The surface this binder covers on PqqC, a pyrroloquinoline quinone biosynthesis protein from Acidobacteriota, is built from helices. It is a strip of mostly small or hydrophobic side chains, bordered by acidic residues and arginines. The binder is a 65-residue minibinder with three helices.

Target sequence: MENHGNALLLQIDEQVTRRHLLKHPFYQDWQAGRLDRAALQLYAGQYYRHVEAFPKHLRRLAERAHGELRELIQENLAEEENPRRTHPQLWRDFAAAVGTTAESLDHSPALPGVQVLVDTYRVICGECPLAEVVAALYVYEAQVPEIATQKIAGLRHFYGVTDPGGLAYFAVHEEADVRHRAAWRNWLAQDGTASFEGVLRTADEALLALWGALDAMYTPRG

Starting binder: MNFHEAYAEEIRSLGPPDRDTLRRMEAVVAAGFEEDKGKDPEDDDVVRRRVQVYLEATRILEANQ

This is the structural model for those sequences.
Amino acid sequence: MENHGNALLLQIDEQVTRRHLLKHPFYQDWQAGRLDRAALQLYAGQYYRHVEAFPKHLRRLAERAHGELRELIQENLAEEENPRRTHPQLWRDFAAAVGTTAESLDHSPALPGVQVLVDTYRVICGECPLAEVVAALYVYEAQVPEIATQKIAGLRHFYGVTDPGGLAYFAVHEEADVRHRAAWRNWLAQDGTASFEGVLRTADEALLALWGALDAMYTPRG
Amino acid sequence: MNFHEAYAEEIRSLGPPDRDTLRRMEAVVAAGFEEDKGKDPEDDDVVRRRVQVYLEATRILEANQ
Repeated sequence: MENHGNALLLQIDEQVTRRHLLKHPFYQDWQAGRLDRAALQLYAGQYYRHVEAFPKHLRRLAERAHGELRELIQENLAEEENPRRTHPQLWRDFAAAVGTTAESLDHSPALPGVQVLVDTYRVICGECPLAEVVAALYVYEAQVPEIATQKIAGLRHFYGVTDPGGLAYFAVHEEADVRHRAAWRNWLAQDGTASFEGVLRTADEALLALWGALDAMYTPRG
Repeated sequence: MNFHEAYAEEIRSLGPPDRDTLRRMEAVVAAGFEEDKGKDPEDDDVVRRRVQVYLEATRILEANQ
């Protein structure tokens, strides 16, 4: 018989499939080279809000996590805050490679849907039951290796970004998030107490917030 | 979660999600934050309500499909 956590993960995986970020028109246009330079620059400037906030979310979570979960979070946080090359700094290198200015990164106001993405993960990491938090992290990071592969391919093929420094953020996450998604998945599989309804609702909210940020940044090309 | 029914009805009337209906939804949501007018926008309760209202509005808009 299938255990509680594995049954939950099958339903979470179905949610990810239904709202997979690569299905979003933004990523379809990225893969086809239909985003113009201004759209790519807007994305780099706006999505930076999520990138710079992510270590802060993990720090809030680490304060209330315990045991194996706390260790996993602290390892992830240590990667994000690597003093030689923080992941926010890697994103800034990508942003510079596509022509987004430091002024835009530091001072442009967040679009409402982008701000809601940041706020959603802030609330989840700070307040939700730990199984719900892990599910929200899982639904994002489960997708990242494949998304990073597509971003690198598109940047090289259509946008002239071939320097390793401009691609490093995506290359690091392409590899690291295979490990992270496996860790979150294994932790959830061992958990016997999580509410299916609560976990599935919170995972859906995380996916909806991720889509909503793309909606906010997306400018269709005719 | 408290999403005022008048705001929910207004969102339902916008039609399916696209660039224009998303912008209109965001305006309705912003106008609906009377409870939080004058409060610190970084206060945890304000942030939580902003998320709840925005995500619920997004679900309503998607249901207009």

Every structure and every effect on binding described here comes from computational prediction, not from measurement.

In the starting model, the binder's third helix does most of the work. Its V47, V51, Y54, L55 and T58 lie along the target strip around V116, D119, T120 and L208, while its charged residues pair with those at the borders. The second helix adds contacts through binder R19, L22 and E26. Each variant is made from the reference, meaning the best design so far, and compared with it.

Is Y54E with L55F a gain-of-affinity change?

Prediction: No, it reduces affinity. The binder's Y54 rests on target P112, G113 and V116, and the glutamate keeps only V116. F55 still meets target E205 and L208 but gives up V116 and A209 for T120. The binder shifts and its second helix loses contacts. Poorer coverage of the hydrophobic strip may be the cause, though the two mutations cannot be separated.

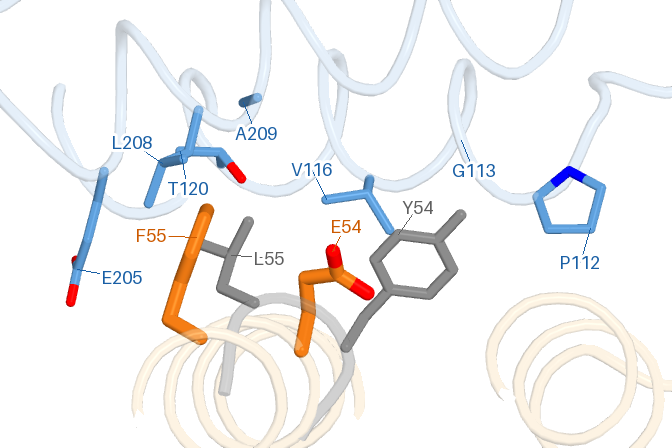
Y54E and L55F near target P112, V116, T120 and L208, with old side chains in gray, new ones in orange and target residues in blue. These views use one predicted model apiece and draw its polar contacts as dashes; the discussion ignores those that don't recur across predictions.

Does the pair D44W and V47W damage binding to the target?

Prediction: It does; binding suffers badly, and the binder can no longer be placed with confidence. In the reference, binder D44 forms a salt bridge with target R122, and V47 fits against D119 and R122. Two tryptophans remove that charge and probably add more bulk than this edge can accept.

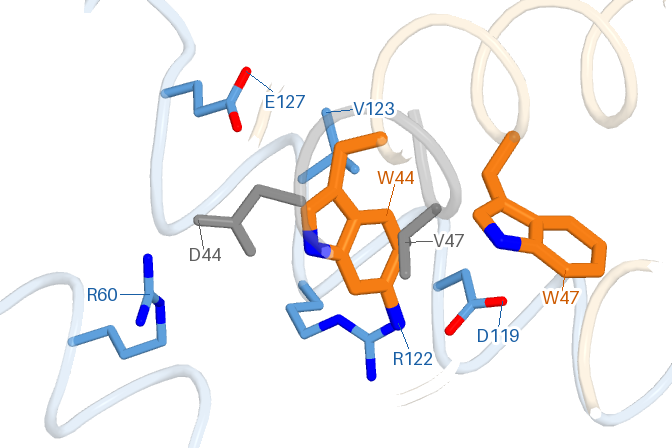
D44W and V47W with target D119, R122, V123 and E127.

Will E42D, V47L and Y54I let the binder engage the target more strongly?

Prediction: No, far less strongly, and the model finds no reliable binding arrangement. The mutations look mild, but together they shorten a loop glutamate that holds target R122, enlarge a valine beside the same arginine and remove the ring lying on target P112 and V116. Any of these could be responsible.

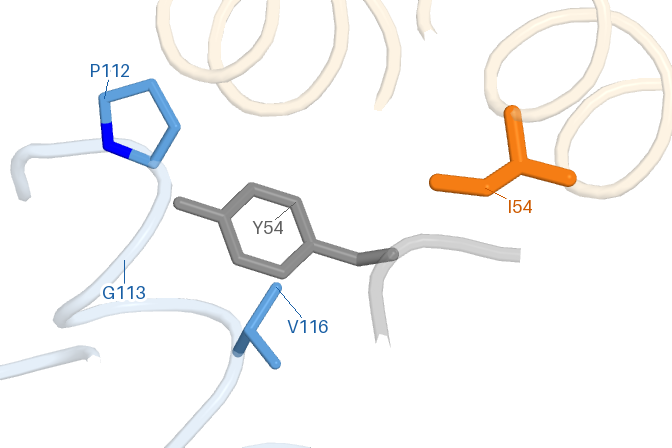
Y54I near target P112, G113 and V116, with the variant laid onto the reference's pose.

How does R48K rate for affinity: positive, negative or null?

Prediction: Positive, most likely. Lysine keeps the salt bridge that the binder's arginine makes with target E127 and also lies against target V123. Elsewhere, binder R19 loses its hydrogen bond to target T219. The added nonpolar contact, made without giving up the charge pair, may explain the gain. R48K is carried forward into the new reference.

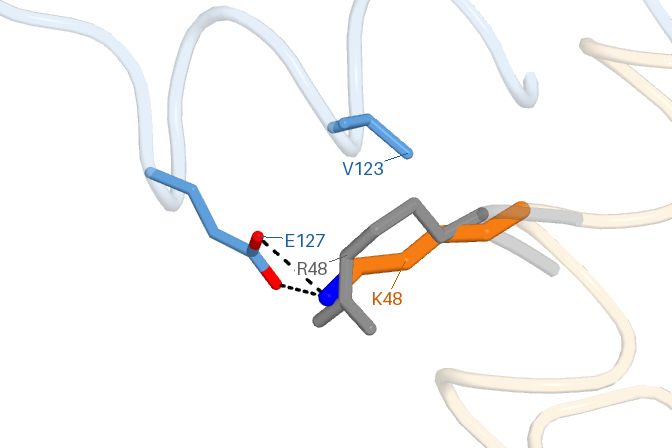
R48K beside target V123 and E127.

Is E42D with Y54F a gain-of-affinity change?

Prediction: No, affinity falls sharply. The binder's shorter D42 keeps a backbone hydrogen bond to target R122 but loses the salt bridge. In the current reference, Y54 also hydrogen-bonds to the backbone of target G212. Phenylalanine has no hydroxyl to do so, and as the binder shifts, the ring leaves target P112 and G113 for L208 and A209 while keeping V116. Either lost polar link could matter.

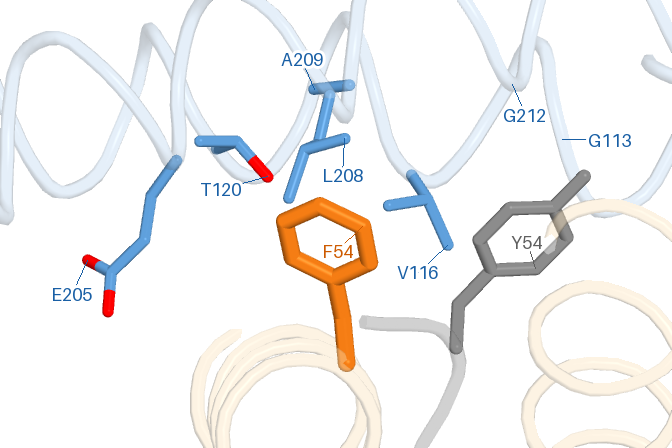
Y54F among target V116, L208, A209 and G212.

Do F33R, R50Y and R59Q damage binding?

Prediction: They do, severely, leaving no dependable model of the complex. In the reference, binder F33 touches target P112, R50 pairs with target D119, and R59 pairs with target D204 and E205. The variant puts a charge at a hydrophobic contact and removes positive charges facing acidic residues. The cost of each is unknown.

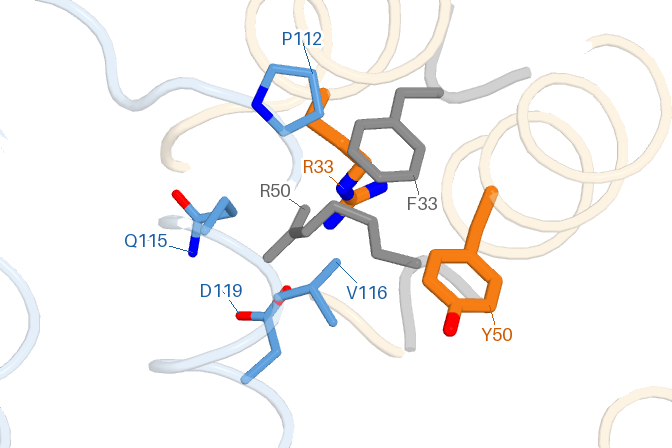
F33R and R50Y near target P112, Q115, V116 and D119, with the variant laid onto the reference's pose.

Will E62R let the binder engage the target more strongly?

Prediction: No, about as strongly. The binder's glutamate pairs with target R19, whereas the arginine pairs with target D215 and leans on W211. With both charges available nearby, one salt bridge seems to substitute for another. The binder also moves, bringing F3 and A6 of its first helix onto target P112 as its second helix loses contacts. The reference stays unchanged.

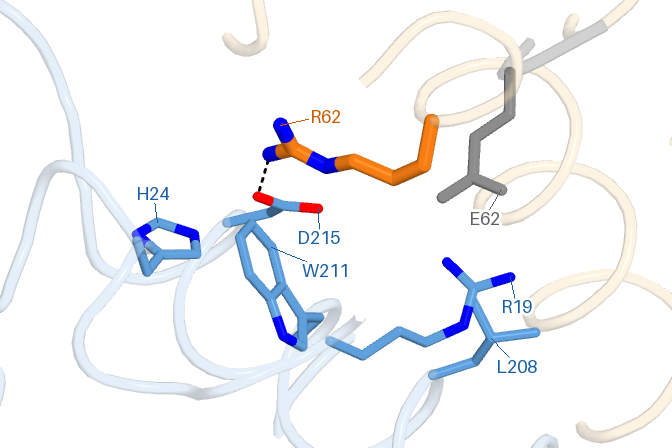
E62R with target R19, W211 and D215.

Is Y54L positive, negative or null for affinity?

Prediction: Strongly negative, most likely. The binder's tyrosine spans target P112, G113, V116 and G212 and hydrogen-bonds to the G212 backbone. Leucine reaches only V116, and the binder shifts. Because this mutation comes alone, it suggests that hydrophobicity by itself is not enough to replace tyrosine in this reference.

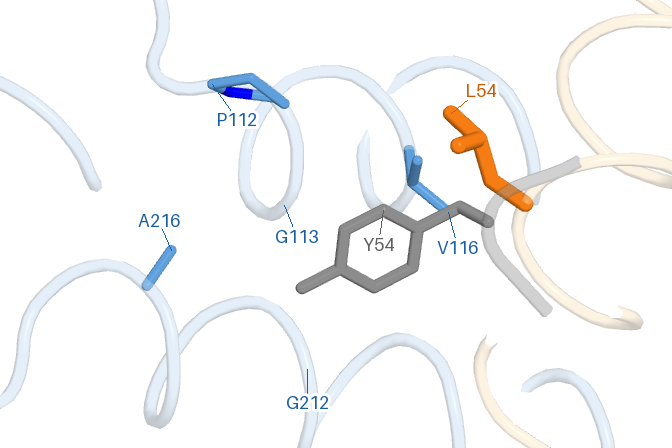
Y54L near target P112, G113, V116 and G212.

Do L22E, V51I and Y54E add up to a gain of affinity?

Prediction: No, affinity is about unchanged. Binder position 22 loses its contact with target D215, and E54 again touches only V116. The larger I51, however, extends from target D119 to T120 and V123, and the first helix settles onto target P112 and V116. These gains may offset the missing ring, so an aromatic at 54 is not an absolute requirement. The variant is not kept.

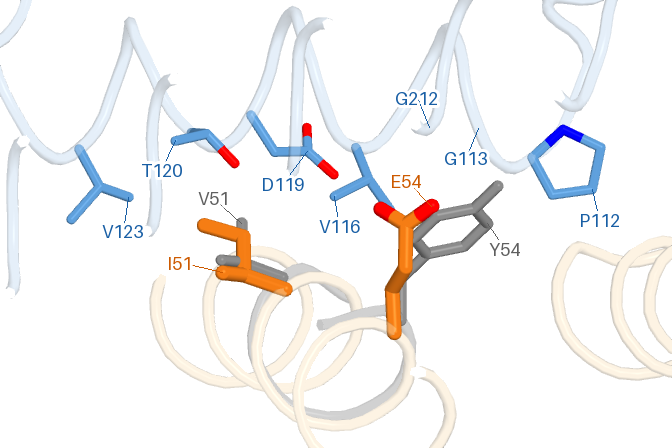
V51I and Y54E with target V116, D119, T120 and V123.

Does V29Y with D44M damage binding to the target?

Prediction: It does; binding suffers greatly. Binder V29 only grazes target P112, and the tyrosine finds no lasting contact. M44 lies against target R122 but cannot form the aspartate's salt bridge, and the binder shifts. The lost pairing plausibly outweighs any relief from removing a negative charge near target E127, although V29Y may contribute too.

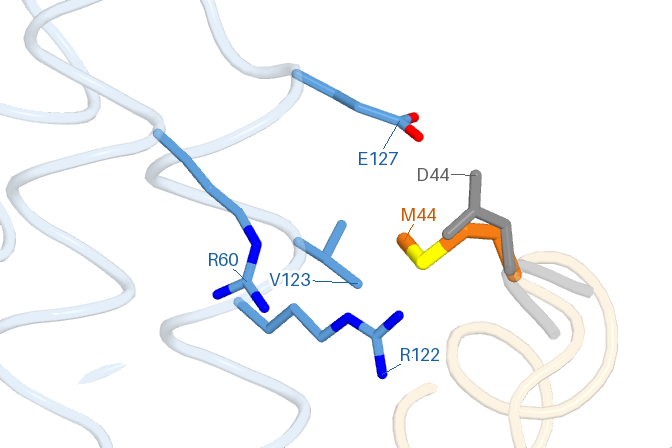
D44M beside target R122, V123 and E127.

Will V51S let the binder engage the target more strongly?

Prediction: No, about as strongly. The binder's valine rests on target D119, while serine touches T120 and hydrogen-bonds to it. The first helix again gains contacts at the expense of the second. Position 51 faces partly polar neighbours, which may be why a small polar side chain is tolerated. The reference still carries only R48K.

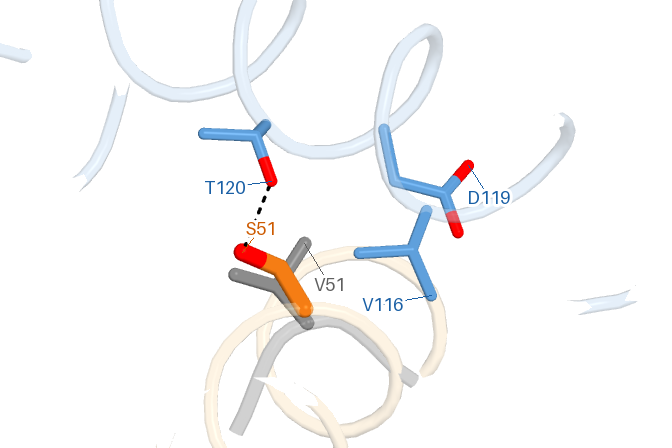
V51S near target V116, D119 and T120.

How do E42Y and L55F rate for affinity?

Prediction: Negative, most likely. Binder Y42 retains the backbone hydrogen bond to target R122 but has no charge for the salt bridge. F55 touches the same target residues as leucine, E205, L208 and A209, so its bulk reaches nothing new. The lost charge pair is a plausible cause, but L55F has now appeared in two weaker variants and cannot be cleared.

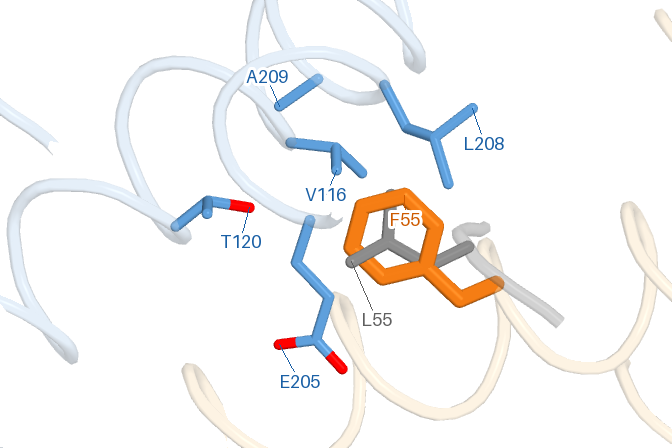
L55F with target E205, L208 and A209.

Is E10F with R23D a gain-of-affinity change?

Prediction: Yes, affinity improves. Binder E10, on the first helix, has no consistent partner, whereas F10 lies across target P112, G113, G212, D215 and A216. Position 23 goes from brushing target T219 and P220 to making no stable contact. The binder shifts, with F3, A6 and Y7 meeting target P112 as second-helix contacts fall away.

Similar shifts accompany earlier variants that do not improve, so the new ring is the likelier explanation, though it is not tested alone. Glycine and alanine leave room for a flat side chain to approach the target backbone. Both mutations join the reference.

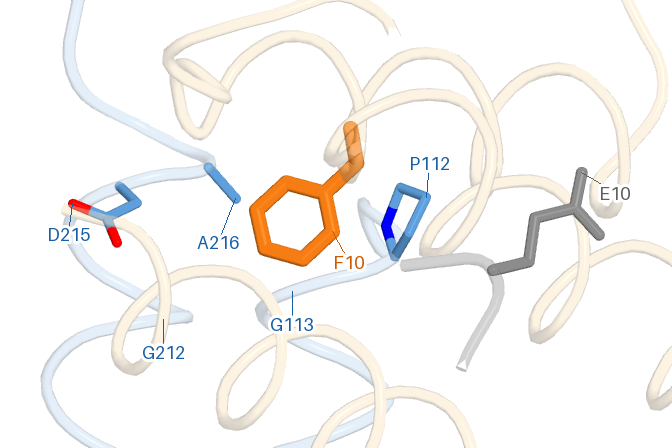
E10F with target P112, G113, G212, D215 and A216, with the previous binder laid onto the new pose.

Do K48R, Y54F and R59Y damage binding?

Prediction: They don't; binding improves. Binder position 48 returns to arginine, which keeps the V123 contact and E127 salt bridge on the target and adds packing against E127. F54 gives up the tyrosine's hydrogen bond, now to the backbone of target L208, but adds A209 and G212 to its contacts with V116 and L208. Y59 trades a salt bridge with target E205 for a hydrogen bond to D204 and packing on L208.

Broader coverage around target L208 may be the benefit, but no single mutation can be credited. Y54F also appears in a much weaker variant earlier, so its effect may depend on the pose and the accompanying mutations. All three are carried forward.

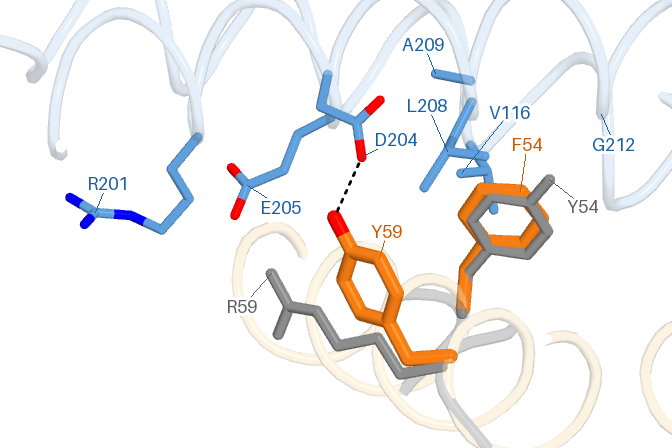
Y54F and R59Y with target V116, D204, E205, L208, A209 and G212.

Will P16I and E26L let the binder engage the target more strongly?

Prediction: Yes, more strongly. Neither binder position, 16 in a loop or 26 in the second helix, makes steady contact with the target before or after. Elsewhere, binder F3 moves from target Q115 to V116 and R50 picks up Q115, while Y7 loses V116 and F10 loses P112. These exchanges do not clearly explain the gain. Both mutations are kept.

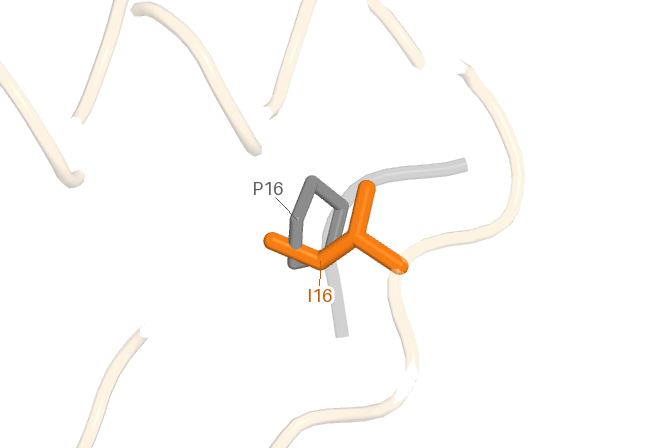
P16I, with no target residue close enough to be drawn.

This variant is the best of the run, with a confidently modelled interface and far better predicted binding than the start. It carries E10F, P16I, R23D, E26L, Y54F and R59Y, with position 48 back at its original arginine.

Final binder: MNFHEAYAEFIRSLGIPDRDTLDRMLAVVAAGFEEDKGKDPEDDDVVRRRVQVFLEATYILEANQ

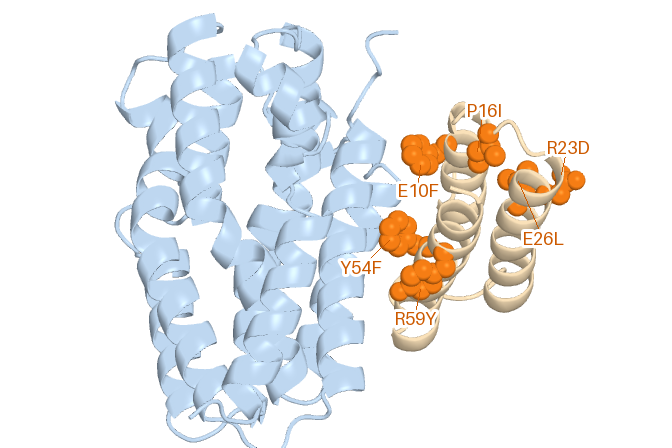
The whole final complex, with the target in pale blue, the binder in pale orange and side chains that differ from the start as orange spheres.

Against this target, the predictions favor broad aromatic coverage of the central strip. Binder F54 covers target V116, L208, A209 and G212, with T58 and Y59 also on L208. From the first helix, F3, A6 and Y7 gather at target P112, and F10 lies on D215 and A216. Leucine is a poor choice at 54, and phenylalanine shows no advantage over leucine at 55.

At the border, the predictions favor complementary charges: binder E42 and D44 for target R122, R50 for D119, and arginine or lysine at 48 for E127. Every variant that changes 42, 44, 47 or 50 is predicted to bind less well, although always alongside other mutations, so it is prudent to keep those charges and avoid anything larger than valine at 47. There is more freedom at binder position 51, which accepts serine as well as valine, and at 62, where either charge finds a partner on the target.